Side-chain changes in a minibinder for the ARF7 PB1 domain

How does a small helical protein grip a surface that offers plenty of positive charge but little nonpolar area? That is the problem at this site on the PB1 domain of auxin response factor 7 (ARF7) from Arabidopsis thaliana, where arginines and a lysine lie alongside a tyrosine and a loop of small residues.

Target sequence: RTYTKVQKRGSVGRSIDVNRYRGYDELRHDLARMFGIEGQLEDPQTSDWKLVYVDHENDILLVGDDPWEEFVNCVQSIKILSSAEVQQMSLDGN

Starting binder: SDAELIENLVEIFQEFGDMSPEDQQDQVDDIVEYLVEEYGVSRKAASSFMSKTGAAMSELTRQAKARGEKLAEDIIRRVVEEIFAAFKAALKAQ

All structures and outcomes are computed rather than measured, with each effect judged by comparing the scores of modelled interfaces. Every change is in the binder, and each mutant is made from and compared with the parent, the best design so far.

1. What comes of changing E to R at position 11, I to Q at 12 and D to F at 18 in helix 1, with D to S at 30 in helix 2? Prediction: The mutant ranks far worse. In the parent, binder E11 and D30 form salt bridges with target R14 and K5 respectively, and binder I12 rests against target R14. The mutant has no reliable docking arrangement. Placing arginine opposite arginine may cause repulsion, but no single change can be blamed.

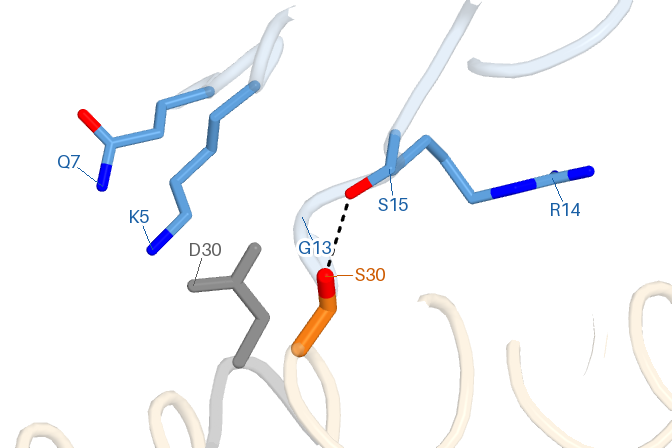
D to S at position 30, with the old side chain gray, the new one orange, and target K5, Q7, G13, R14 and S15 blue. In every panel, a dashed line is a polar contact in that particular model; the discussion ignores those that don't recur across predictions.

2. How about D to N at position 18 in helix 1, with E to D at 22 in helix 2? Prediction: A slight gain, and this becomes the parent. Binder N18 grazes target Y3 and R20, where aspartate has no steady contact, while the shorter D22 gives up a faint touch on target R1. Binder E15 now hydrogen-bonds to and lies against target Y3, which may explain the benefit.

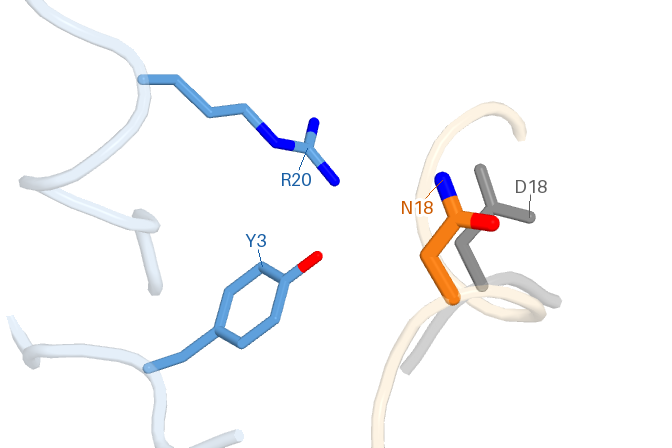
D to N at position 18, with target Y3 and R20.

3. Does N to V at position 8, in helix 1, matter? Prediction: The score is about level, so the parent stays. Valine keeps the contact with target V12 but cannot make asparagine's hydrogen bond to target R14. Added packing of binder E11 against target R14 and a salt bridge from binder D22 to target R1 may compensate.

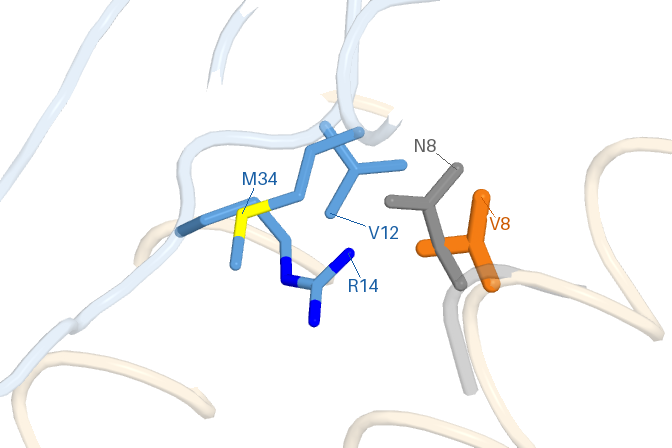
N to V at position 8, with target V12, R14 and M34.

4. What about N to W at position 8, with Y to I at 34 in helix 2? Prediction: A large loss. The parent's N8 meets target V12 and R14, and its Y34 covers the target loop of G10, S11 and V12, whereas the mutant cannot be placed with confidence. Tryptophan may be too bulky, or isoleucine a poor substitute for a flat ring.

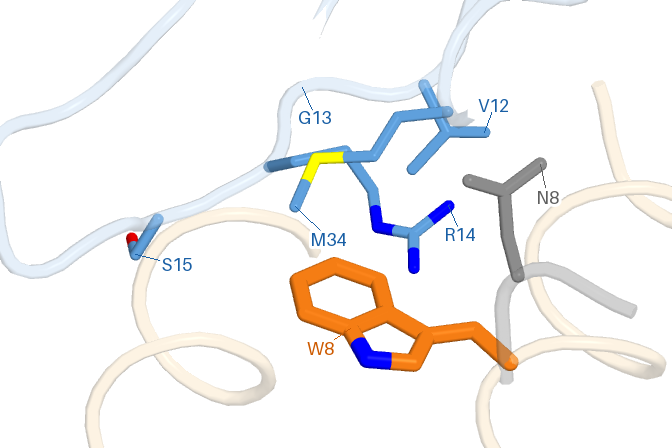
N to W at position 8, with target V12, G13, R14, S15 and M34.

5. What does K to A at position 92, in helix 4, do? Prediction: It ranks about the same and is not kept. Neither side chain has a lasting contact with the target. Binder D22 gains a salt bridge and a backbone hydrogen bond to target R1, without evident benefit.

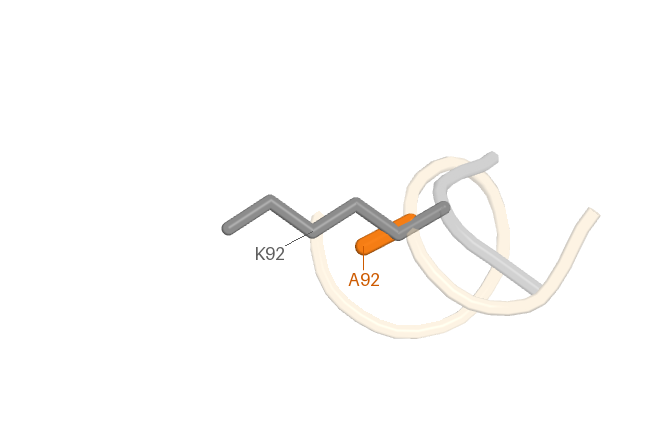
K to A at position 92, with no target residue near enough to draw.

6. How does D to I at position 23, in helix 2, fare? Prediction: It is far inferior by the score. Both side chains lie against target Y3. Although hydrogen bonds appear elsewhere, binder N8 loses target V12 and R14, and binder E11 loses its salt bridge to target R14. The branched, nonpolar replacement may disturb how helix 1 sits.

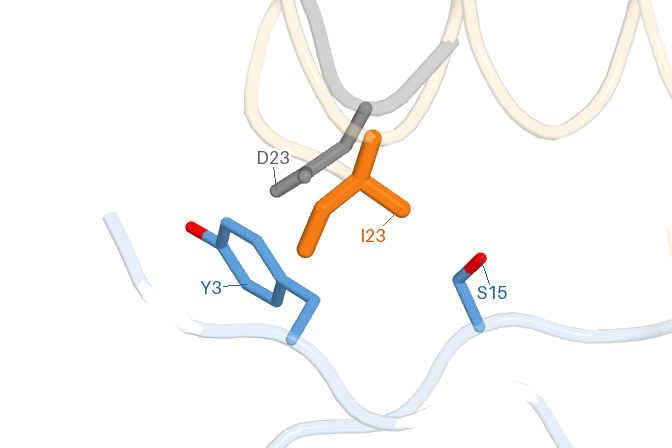
D to I at position 23, with target Y3 and S15 and the old binder laid onto the new pose.

7. And I to V at position 31, in helix 2? Prediction: The mutant ranks better and becomes the parent. Isoleucine presses against target V12, whereas valine, one carbon smaller, only brushes it. The contacts do not explain the gain, though a smaller residue might let the target loop settle more comfortably.

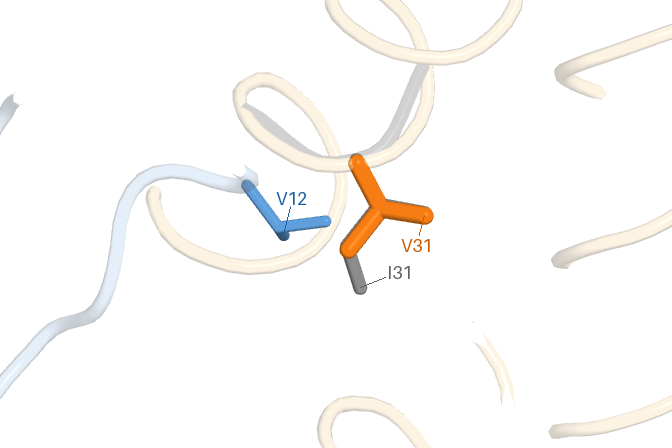
I to V at position 31, with target V12.

8. What follows from I to L at position 12 with D to A at 23? Prediction: This pair is predicted to bind far worse. The parent's I12 supports target R14, and its D23 now touches target R1 and Y3 and hydrogen-bonds to the backbone of target T2. No dependable pose emerges for the mutant. Alanine cannot make that bond, though leucine's different shape may also matter.

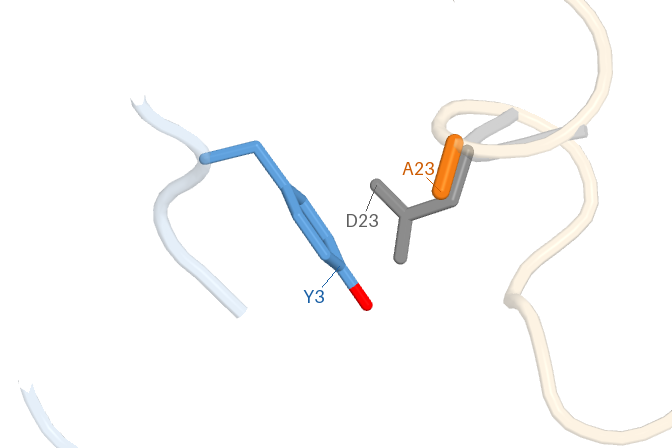
D to A at position 23, with target Y3 and the old binder overlaid on the new pose.

9. What of N to I at position 8, D to S at 30, E to V at 38 in helix 2 and S to D at 48 in helix 3? Prediction: Essentially a tie, and the parent stands. Binder I8 keeps target V12 without the hydrogen bond to target R14. Binder S30 keeps target G13 without the salt bridge to target K5. Position 38 still skims target G10, and position 48 stays out of contact. Both lost polar links seem dispensable in this combination.

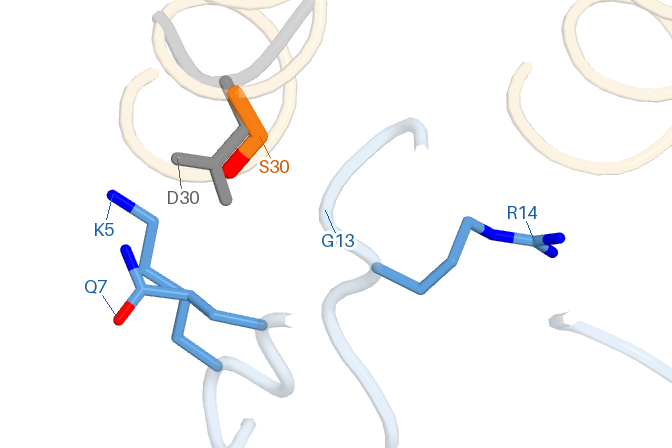
D to S at position 30, with target K5, Q7, G13 and R14.

10. How do L to V at position 5 and E to W at 15, in helix 1, combine with D to I at 23 and E to L at 38? Prediction: They rank far worse, with no trustworthy placement. The parent's L5 and E38 hardly reach the target, but its E15 bonds to target Y3 and R20, and its D23 to the backbone of target T2. Removing these two acids is a plausible cause, especially as I23 alone is costly in mutant 6.

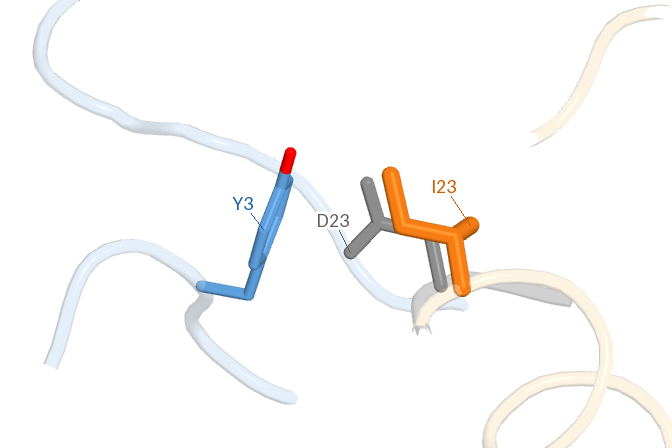
D to I at position 23, with target Y3 and the old binder superimposed on the new pose.

11. What happens with N to I at position 8 and E to D at 11? Prediction: A large loss. Binder I8 lies against target V12 and R14, and D11 retains glutamate's salt bridges to target R14 and R33. Farther off, binder E15 loses packing with target Y3, and binder D23 and D26 lose contacts with target R1. Since mutant 9 tolerates I8, the shorter acid is the likelier cause, perhaps pulling the binder aside to reach its partners.

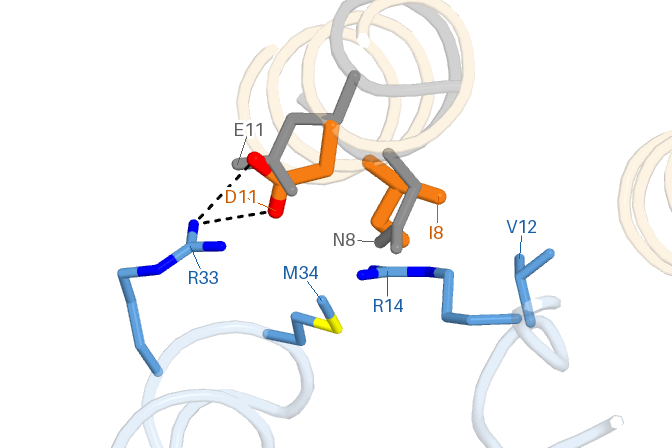
E to D at position 11 and N to I at 8, with target V12, R14, R33 and M34.

12. Does S to P at position 42, in a loop, make a difference? Prediction: The ranking hardly moves, and the parent is retained. Neither residue engages the target, and the loop appears to accept proline's rigidity. A salt bridge from binder D22 to target R1 again brings no clear advantage.

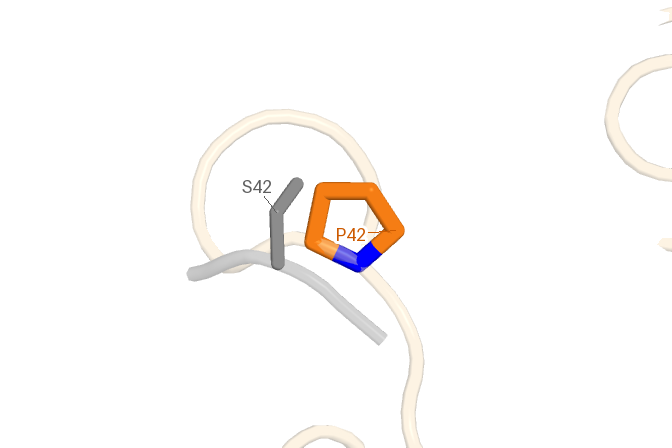
S to P at position 42, with no target residue close enough to show.

13. What about N to Y at position 18 with D to M at 23? Prediction: The mutant is far inferior by the score. The parent's N18 lightly touches target Y3 and R20, and its D23 sits among target R1, T2 and Y3. The mutant's position is uncertain. Losing aspartate's hydrogen bond may be responsible, although tyrosine could also crowd the edge of the interface.

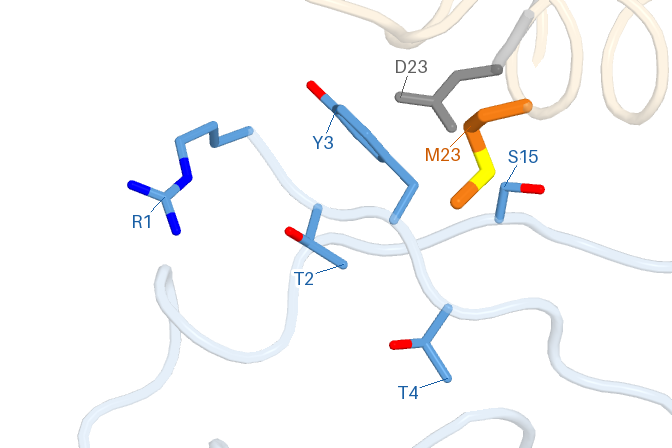
D to M at position 23, with target R1, T2, Y3, T4 and S15.

14. How does Y to V at position 34 compare? Prediction: It ranks far worse. Tyrosine spans target G10, S11 and V12, and with valine no convincing complex is modelled. This single change suggests that a broad ring covers the loop in a way that a short, branched side chain cannot, which also fits mutant 4.

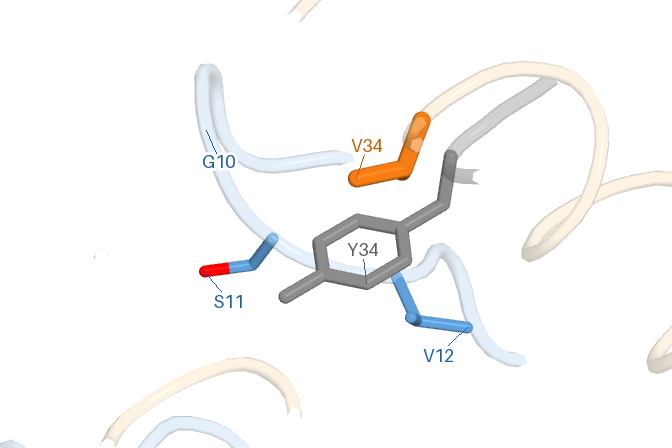
Y to V at position 34, with target G10, S11 and V12.

15. What results from M to L at position 19, in a loop, with D to Q at 22, D to F at 23 and D to Y at 30? Prediction: A large loss, with a shifted pose. Position 19 lets go of target Y3, while binder Q22 and F23 touch that ring but abandon target R1. Binder Y30 spreads over target K5, G13, R14 and S15 without aspartate's salt bridge, and binder E11 loses target R33. Shedding three acids probably suits this basic surface poorly.

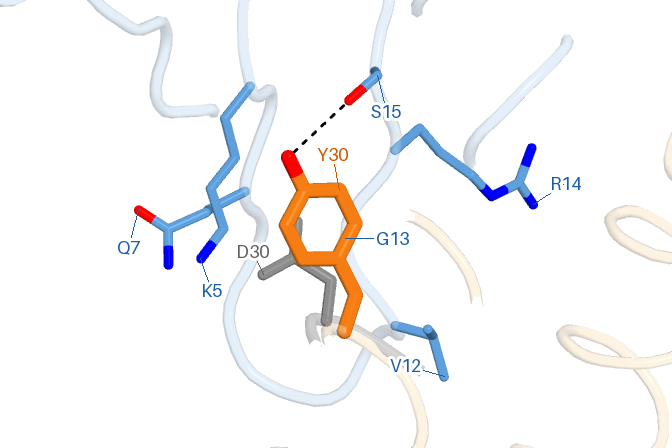
D to Y at position 30, with target K5, Q7, V12, G13, R14 and S15.

16. How about N to I at position 8, D to S at 30 and E to V at 38, now with Y to R at 39 in helix 2? Prediction: It is slightly superior by the score and becomes the parent. Binder I8 and S30 again keep target V12 and G13 while dropping their polar links. Binder V38 sits more firmly on target G10 than glutamate does, and binder E11 adds packing against target R14. Position 39 has no steady contact before or after, so any effect is presumably indirect. Mutant 9 also differs at position 48, so R39 cannot take sole credit.

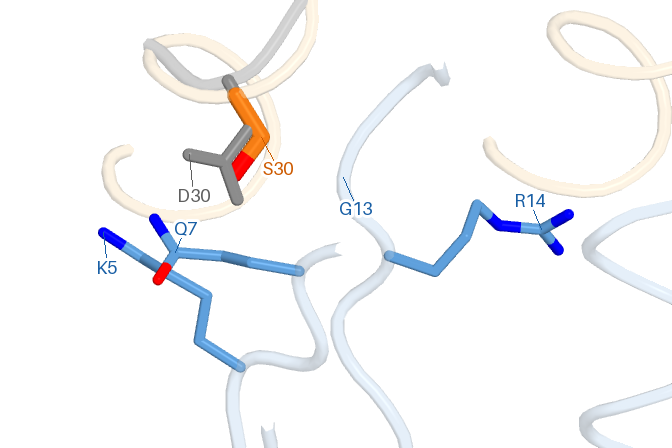
D to S at position 30, shown with target K5, Q7, G13 and R14.

17. What do Q to K at position 27 and V to K at 31, both in helix 2, bring? Prediction: The mutant is predicted to bind far worse, and its docking is unreliable. The parent's Q27 hydrogen-bonds to the backbone of target G13 and S15, and its V31 lies just beside target V12. Lysine cannot both donate and accept hydrogen bonds as an amide does, and the basic site may repel the added charges.

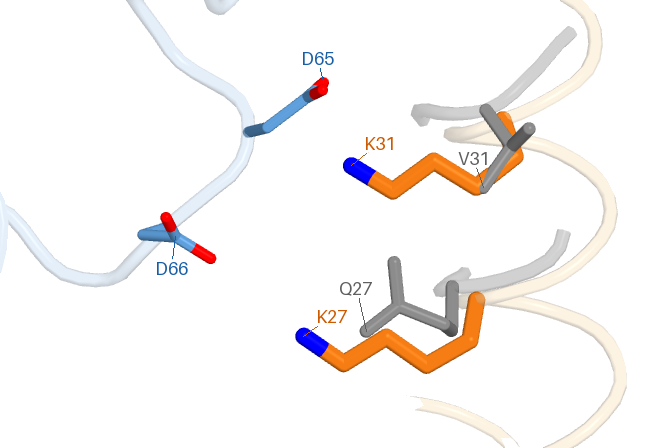
Q to K at position 27 and V to K at 31, with target D65 and D66 and the old binder laid onto the new pose.

18. And E to F at position 15, with D to W at 26 in helix 2? Prediction: It ranks worse and is not kept. Binder F15 only grazes target R20, losing glutamate's salt bridge there and its hydrogen bond to target Y3. Binder W26 reaches target K5, Q7, G13 and R14 but forfeits the salt bridge to target R1. Wider aromatic contact apparently does not repay the lost charge pairing.

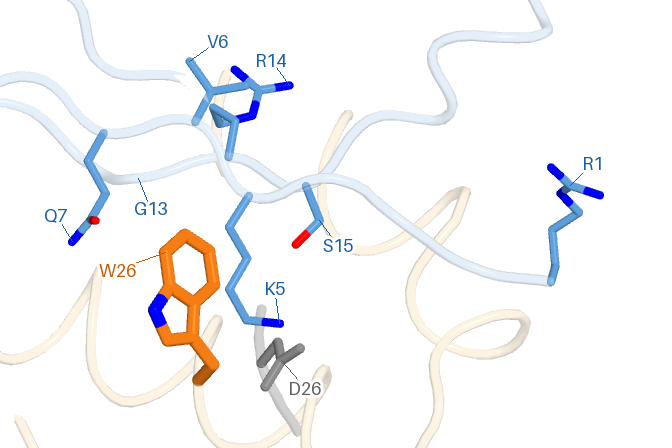
D to W at position 26, with target R1, K5, V6, Q7, G13, R14 and S15.

The best design overall is mutant 16, which ranks far better than the start and has a confidently predicted interface. It carries forward I8, N18, D22, S30, V31, V38 and R39.

Final binder: SDAELIEILVEIFQEFGNMSPDDQQDQVDSVVEYLVEVRGVSRKAASSFMSKTGAAMSELTRQAKARGEKLAEDIIRRVVEEIFAAFKAALKAQ

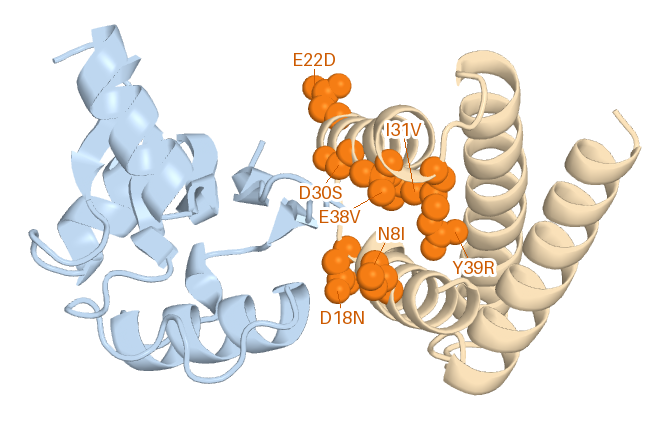
The whole final complex, with the target pale blue, the binder pale orange and side chains that differ from the start as orange spheres.

What does this target want from a binder? The predictions favor acids facing its arginines: binder E11 at target R14 and R33, binder E15 at target R20 and Y3, and binder D26 at target R1. They also favor hydrogen bonds to the target backbone from binder D23 and Q27, and the ring of binder Y34 across the target's G10 to V12 loop. Single changes support D23 and Y34 most directly, while the others rest on combined changes.

Around these, the favored design uses nonpolar I8, I12, M19 and V38 for packing, prefers valine to isoleucine at position 31 and accepts serine at 30. The predictions argue against a nonpolar residue at 23 or a small branched one at 34. More tentatively, they disfavor a shorter acid at 11, positive charge at 11, 27 or 31, and trading interface acids for bulky aromatics.